Side-chain substitutions in a minibinder against a bacterial polymer-forming cytoskeletal protein

The target is a bacterial polymer-forming cytoskeletal protein: MSDVIVIDGDMTTFKPSFGAATVVVRPGRITASGKARVLGKLACVVGDETSVSVAGCMYSAGPYSIPGTGTLSIASLAANQQAGTCQTGSKKLLLKGGSFTARFTVSVPAMQPPPGPGSPIPDPTPTYSGSGSFVATDATVKAG

The starting binder is: DNRYRFLRSERGRLPDGRRYRLWILDRDGTVVVAAEVTAPDGTVTYRMFAVPAAEFTEARALALVQQ

A model of the two together, with the target as the first chain:
Amino acid sequence: MSDVIVIDGDMTTFKPSFGAATVVVRPGRITASGKARVLGKLACVVGDETSVSVAGCMYSAGPYSIPGTGTLSIASLAANQQAGTCQTGSKKLLLKGGSFTARFTVSVPAMQPPPGPGSPIPDPTPTYSGSGSFVATDATVKAG
Amino acid sequence: DNRYRFLRSERGRLPDGRRYRLWILDRDGTVVVAAEVTAPDGTVTYRMFAVPAAEFTEARALALVQQ
Repeated sequence: MSDVIVIDGDMTTFKPSFGAATVVVRPGRITASGKARVLGKLACVVGDETSVSVAGCMYSAGPYSIPGTGTLSIASLAANQQAGTCQTGSKKLLLKGGSFTARFTVSVPAMQPPPGPGSPIPDPTPTYSGSGSFVATDATVKAG
Repeated sequence: DNRYRFLRSERGRLPDGRRYRLWILDRDGTVVVAAEVTAPDGTVTYRMFAVPAAEFTEARALALVQQ
């Protein structure tokens, strides 16, 4: 069964819900690490998802109403996002597939307002998990 | 071990009638301003922004809150 491949420069989208956190998301962009082409398009391979990094996204979580910031990235691919047959240097081609697991890594913690004159209380959670998907710019380029 | 050093808090009123609370913190030489802004109808909005310490003034912080 073939599926649309992910090519150099394709966008990613992220759902704003990351468990207890809500993130003001922005799209990501993936960069191909190699030079392999499929029907003239520069193809991404498994591993290239690590090039996706969206810094400076605001978030809040539970009682931490004062927003912080962090970075969106891809934590893991779904099985249907990885081609069954190796195509480039023993690396699998990256397919659009369904949803990948996303990670939001806190840079500046969100904070809970204090009840009195003291300091806000920072969110102790270092990362949150969510989901996202690839947006293929050329749906005619497929592999299996 | 502490990522923030709490400096002070401020309260006041913006020209448009909104009320504010600011928390001024230091994070490795950058001033971080957390803000609580309360509209006349009671709606509360929270913001946080960073200003290089050399550029920080209360007036600058209040201008940013009003954006």

Every structure and outcome described here is a computational prediction, not a measurement.

1. The first mutant combines A34S and R47E, in the binder's third and fourth strands. A34 rests against target I66, while R47 only grazes target I66 and P67. In the prediction, the mutant comes out far behind the starting design. It has no reliable placement on the target. A hydroxyl beside a hydrophobic residue could be responsible, as could the charge reversal.

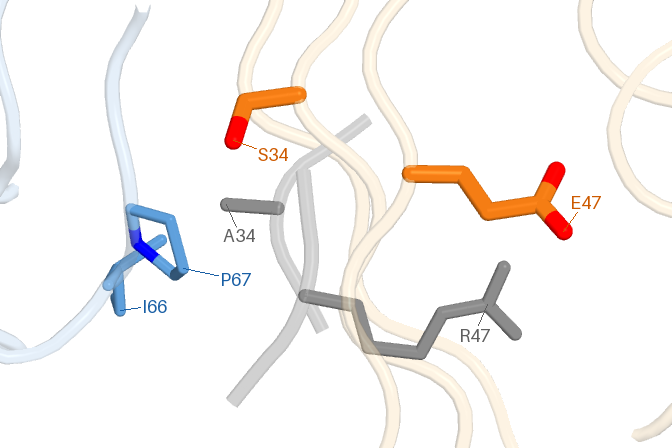
A34S and R47E, with old side chains in gray, new ones in orange, and target I66 and P67 in blue. These views use one predicted model apiece and draw its polar contacts as dashes; a bond that most other predictions lack is treated as absent in the text.

2. A34W and M48L replace two binder residues that lie against target I66, with M48 also meeting target P67. This pair lands far behind the starting design. No dependable bound arrangement emerges. Tryptophan may be too large for alanine's space, but its effect cannot be separated from the leucine's.

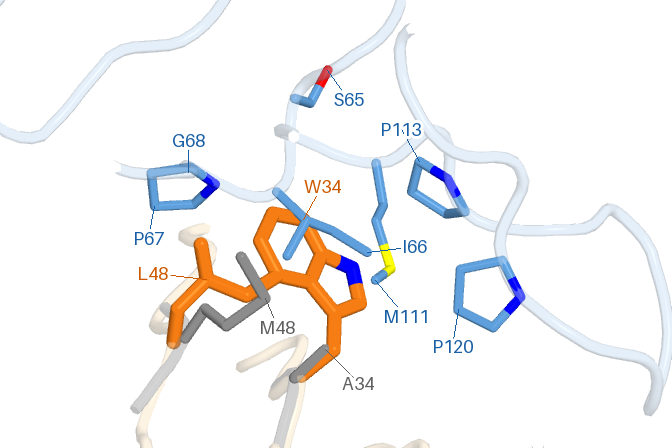
A34W and M48L overlaid on the earlier pose, near target I66, P67, M111 and P120.

3. S9K changes a first-strand serine that brushes target P117, and L25I a second-strand leucine that sits against target M111. The prediction puts the mutant behind the starting design. Its position on the target is uncertain. Isoleucine, which branches nearer the backbone, may fit M111 less well, or the long, charged lysine may interfere.

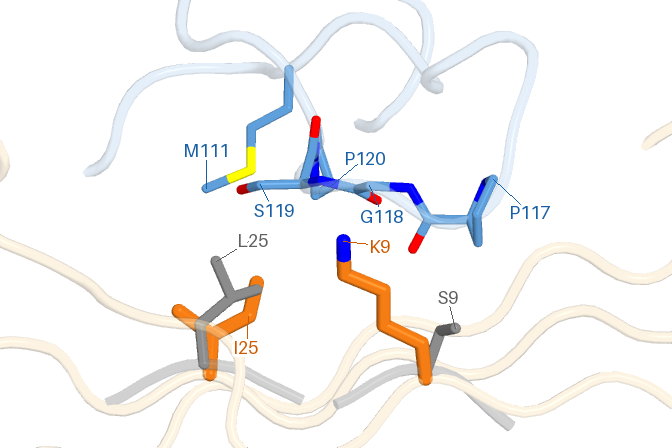
S9K and L25I overlaid on the earlier pose, near target M111 and P117.

4. A34P alone replaces the alanine facing target I66. The mutant comes out ahead in the prediction and becomes the best design so far. Proline keeps I66 and also reaches target P120, although binder R27 loses its hydrogen bond to the backbone of target S107. Proline often disrupts strands, but here its compact ring probably fills a small hydrophobic gap.

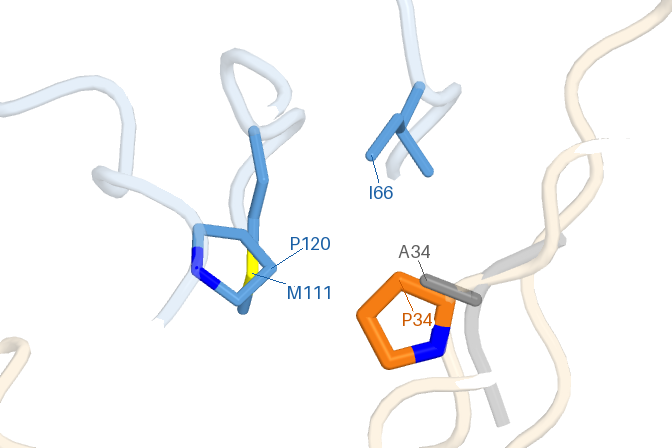
A34P with target I66, M111 and P120.

5. M48L changes a fourth-strand methionine that now touches target I66, P67, V108 and M111. The result falls far behind the best design so far. Leucine retains only V108, and binder P34 loses target P120, though R27 regains its hydrogen bond. Methionine's long, flexible chain seems to span a patch that the shorter, branched leucine cannot.

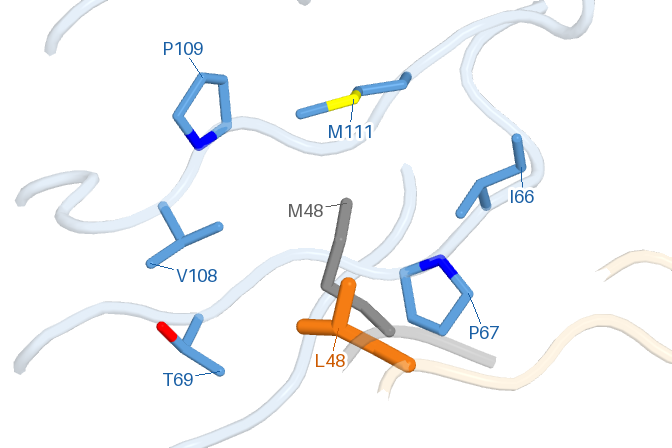
M48L with target I66, P67, V108 and M111.

6. Y4W, V32L and R47E come together. Binder Y4, in a loop, lies against target P109 and M111; V32 skims target V108 and M111, and R47 skims target I66 and P67. The mutant comes out far behind in the prediction. It cannot be placed with confidence. R47E is shared with mutant 1, which casts suspicion on the glutamate, but either enlarged side chain could also crowd the interface.

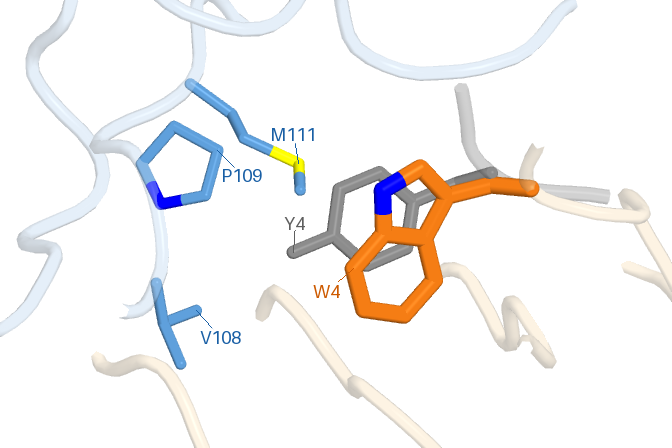
Y4W overlaid on the earlier pose, with target V108, P109 and M111.

7. Y20F and I24V in the second strand join Q66R in the helix. None of the original residues is in lasting contact with the target. The mutant comes out about level and is not kept. The new side chains also stay clear of the target, which probably explains the tolerance.

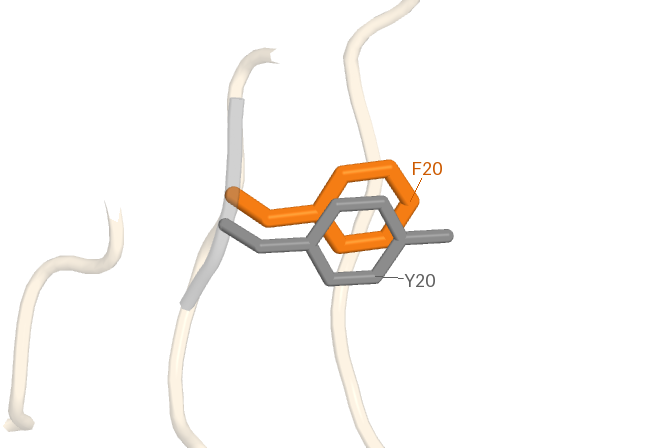
Y20F, with no target residue close enough to draw.

8. R21I and R47I remove two binder arginines, the first lightly touching target P114 and G116, the second target I66 and P67. The prediction is about even, so the best design so far stands. Binder I21 makes no consistent contact, I47 remains marginal, and W23 loses its hydrogen bond to the backbone of target G118. Neither positive charge appears essential.

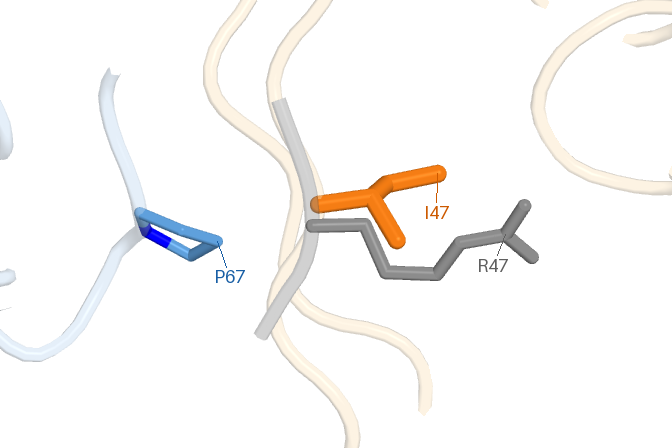
R47I beside target P67.

9. P34F puts phenylalanine in place of the proline nestled against target I66 and P120. This mutant ends up far behind. The ring touches target I66, M111, P114 and P120, but the binder shifts. Its Y4 loses target M111, and its F6 loses target G118, while its W23 trades the G118 hydrogen bond for contact with target S119. The added bulk apparently gains local contacts by displacing its neighbors.

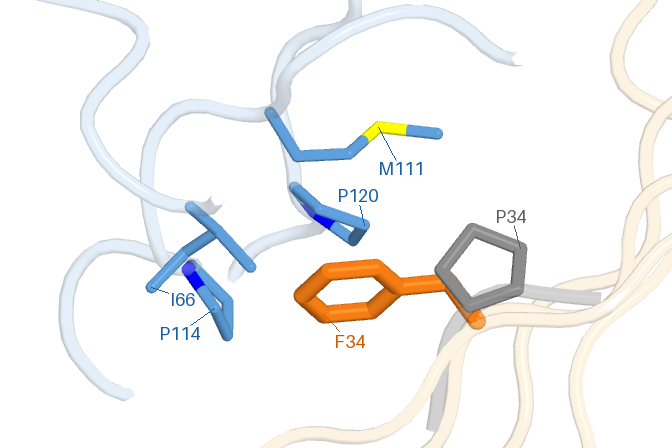
P34F, with the old binder overlaid on the new pose, near target I66, M111, P114 and P120.

10. F49L alters a fourth-strand residue with no regular target contact. It finishes level with the best design so far and is set aside. Leucine also stays off the target. Binder Y4 gains target P122 and binder P34 gains target M111, while binder F6 loses target G118, changes that may cancel out.

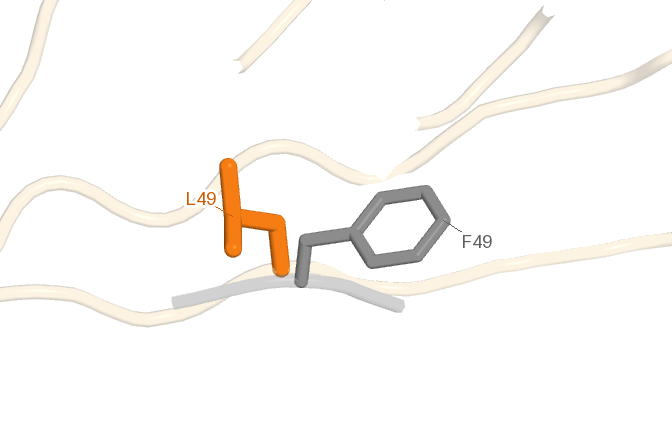
F49L, with no target residue near enough to show.

11. F6Y, D16G and M48R are combined. Binder F6 lies along target G118 and S119, D16 sits in a loop without steady contact, and M48 covers target I66, P67, V108 and M111. The prediction leaves this mutant far behind. It docks differently: Y6 meets target I121, and R48 touches target P124 and P126, hydrogen bonding to the P124 backbone. A charged arginine plausibly suits methionine's hydrophobic patch poorly, though the other substitutions may contribute.

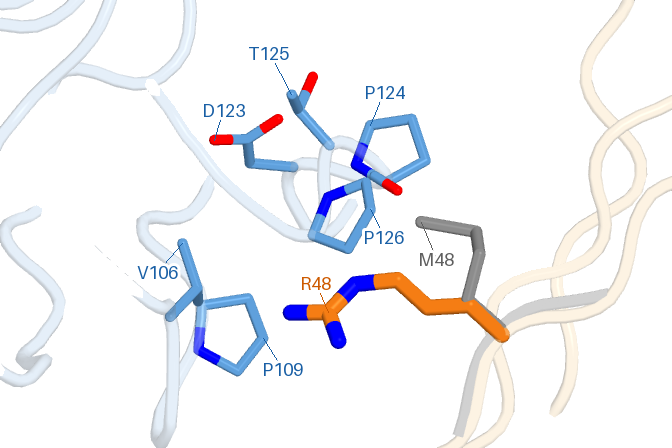
M48R, with the old binder overlaid on the new pose, near target P124 and P126.

12. Y20F and R27K change two second-strand residues, neither of which now holds a steady target contact. The mutant comes out ahead in the prediction, and both substitutions are carried forward. Neither new residue engages the target consistently, so the contacts do not explain the gain, and neither can be credited alone.

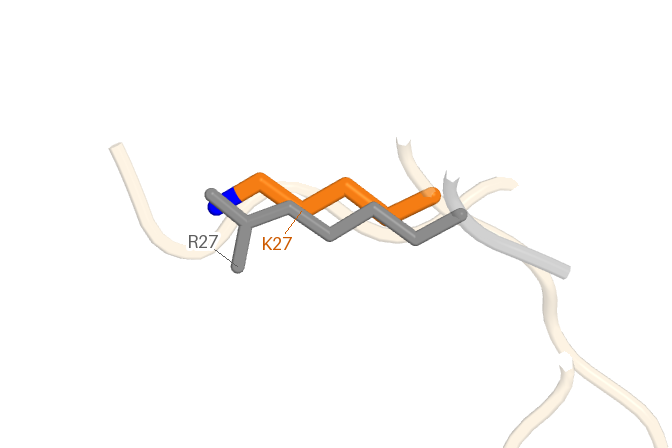
R27K, with no target residue within drawing range.

13. F6Q replaces the first-strand phenylalanine lying along target G118 and S119. It comes out behind the best design so far. Glutamine forms a hydrogen bond to S119, which in this setting seems not to repay the loss of the ring's packing.

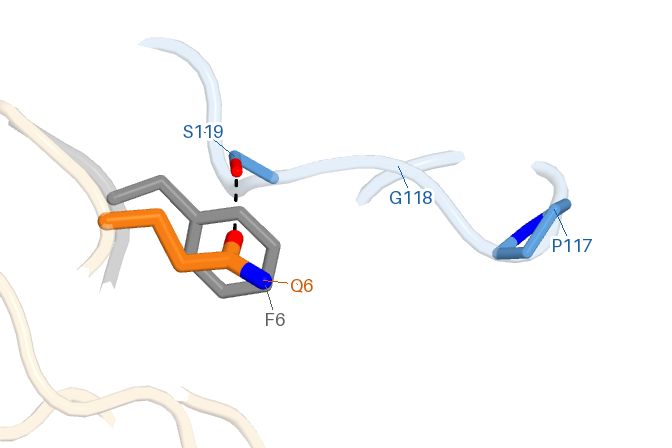
F6Q with target P117, G118 and S119.

14. P34L exchanges the proline next to target I66 and P120 for leucine. In the prediction, the mutant drops far behind. No trustworthy pose is found. Together with P34F, this suggests that hydrophobicity is not enough here, and that the side chain must also be compact.

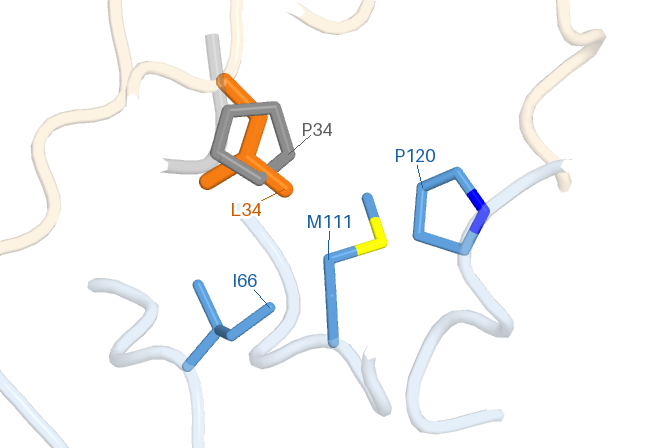
P34L with target I66, M111 and P120.

15. F49L returns, now in the design carrying F20 and K27, where F49 still has no stable target contact. The outcome is again about level, and the substitution is not kept. L49 gains no steady partner, while binder A50 picks up target V108 and binder F6 loses target G118, perhaps another even trade.

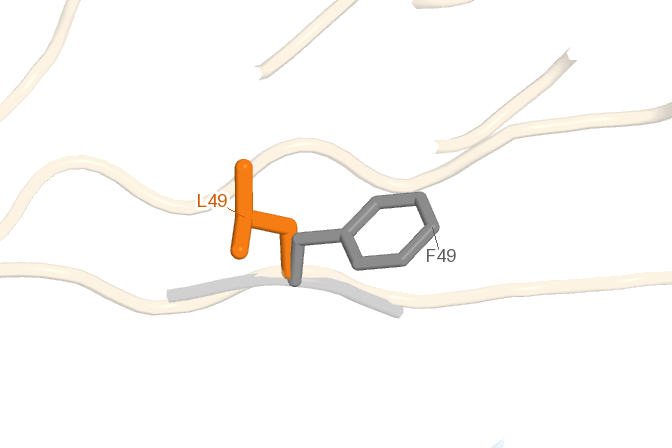
F49L, with no target residue close enough to appear.

16. F6Q, T45S and F49L are made together. Of the old residues, only F6 regularly touches the target, at G118 and S119. The mutant comes out ahead in the prediction and becomes the best design so far. Q6 hydrogen bonds to target S119, and S45 and L49 stay off the interface. Binder P34 gains target M111, and binder A50 gains target V108. Since F49L twice cost F6 its G118 contact, it may make the ring easier to give up, though T45S is never tested alone and could matter too.

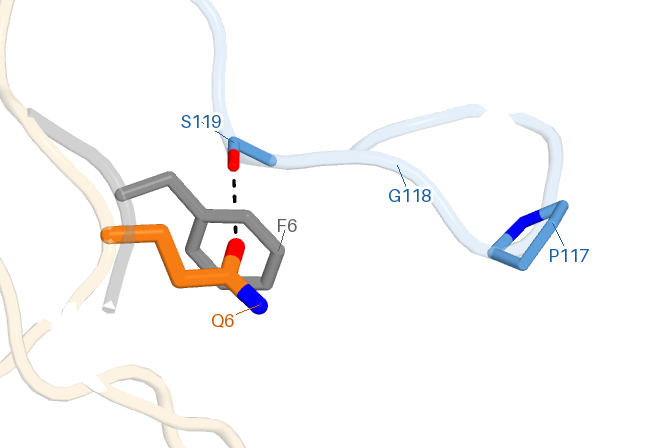
F6Q beside target P117, G118 and S119.

17. Y46M replaces a fourth-strand tyrosine pressed against target S65, I66 and P113. The prediction places it far behind. Methionine touches the same residues, so the identity of the partners does not explain the drop. A broad, rigid ring may fit this surface better than a flexible chain, or the hydroxyl may matter.

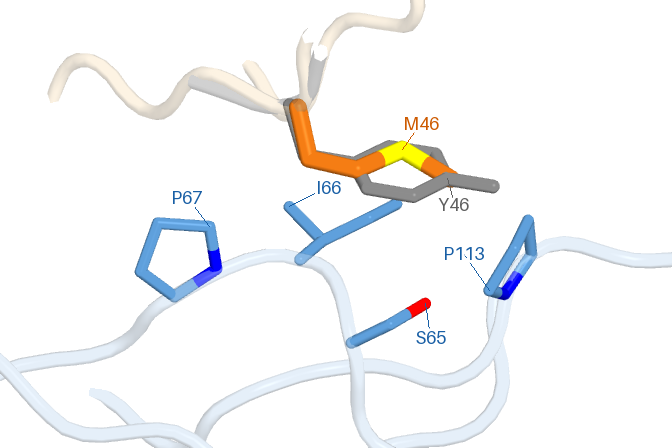
Y46M with target S65, I66, P67 and P113.

18. Y4V, V32Y and Y46F come together. Binder Y4 lies on target P109, M111 and P122, V32 grazes target V108 and M111, and Y46 meets target S65, I66 and P113. This mutant comes out far behind the best design so far. V4 has no lasting contact, Y32 settles against target V108, P109 and M111, and F46 keeps its predecessor's partners. Losing the Y4 ring is a plausible cause, but crowding at position 32 or the missing hydroxyl at 46 cannot be excluded.

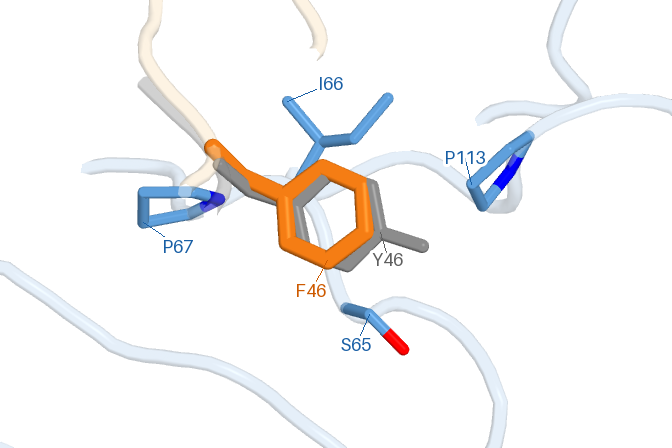
Y46F with target S65, I66, P67 and P113.

The best design overall is mutant 16, which carries F6Q, Y20F, R27K, A34P, T45S and F49L. It comes out far ahead of the starting design in the prediction, with a confidently modelled interface.

Its sequence is: DNRYRQLRSERGRLPDGRRFRLWILDKDGTVVVPAEVTAPDGTVSYRMLAVPAAEFTEARALALVQQ

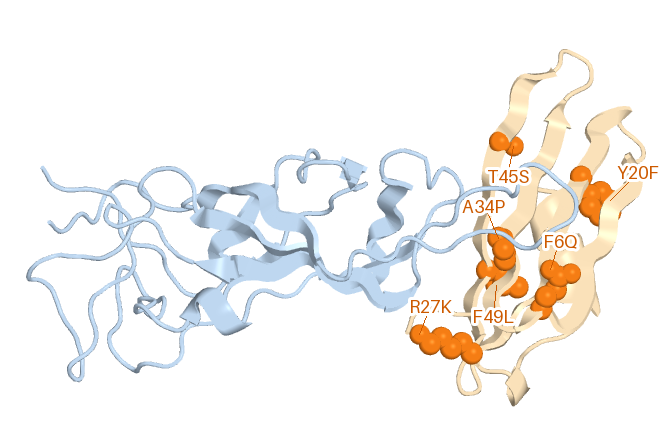
The final complex, with the target in pale blue, the binder in pale orange and the side chains that differ from the start as orange spheres.

The predictions favor a binder that lays hydrophobic side chains against the target's proline-rich loops, especially around target I66 and M111. Single substitutions give the clearest guidance: a compact residue at binder position 34, with proline the best tried, a long, flexible methionine at 48, and tyrosine at 46. Binder Y4, L25 and A50 extend the packing over target V108, P109, M111 and P122, and binder W23 covers target P114 and P120, though none of these is varied alone. Hydrogen bonds complete the interface, from binder N2 and W23 to the backbone of target D123 and G118 respectively, and from binder Q6 to target S119. That glutamine is favored alongside S45 and L49, but not by itself.

The predictions argue against leucine or an aromatic ring at binder position 34, leucine at 48 and methionine at 46. With less certainty, because they appear only in combinations, they also discourage arginine at 48, glutamate at 47 and replacing the tyrosine at 4.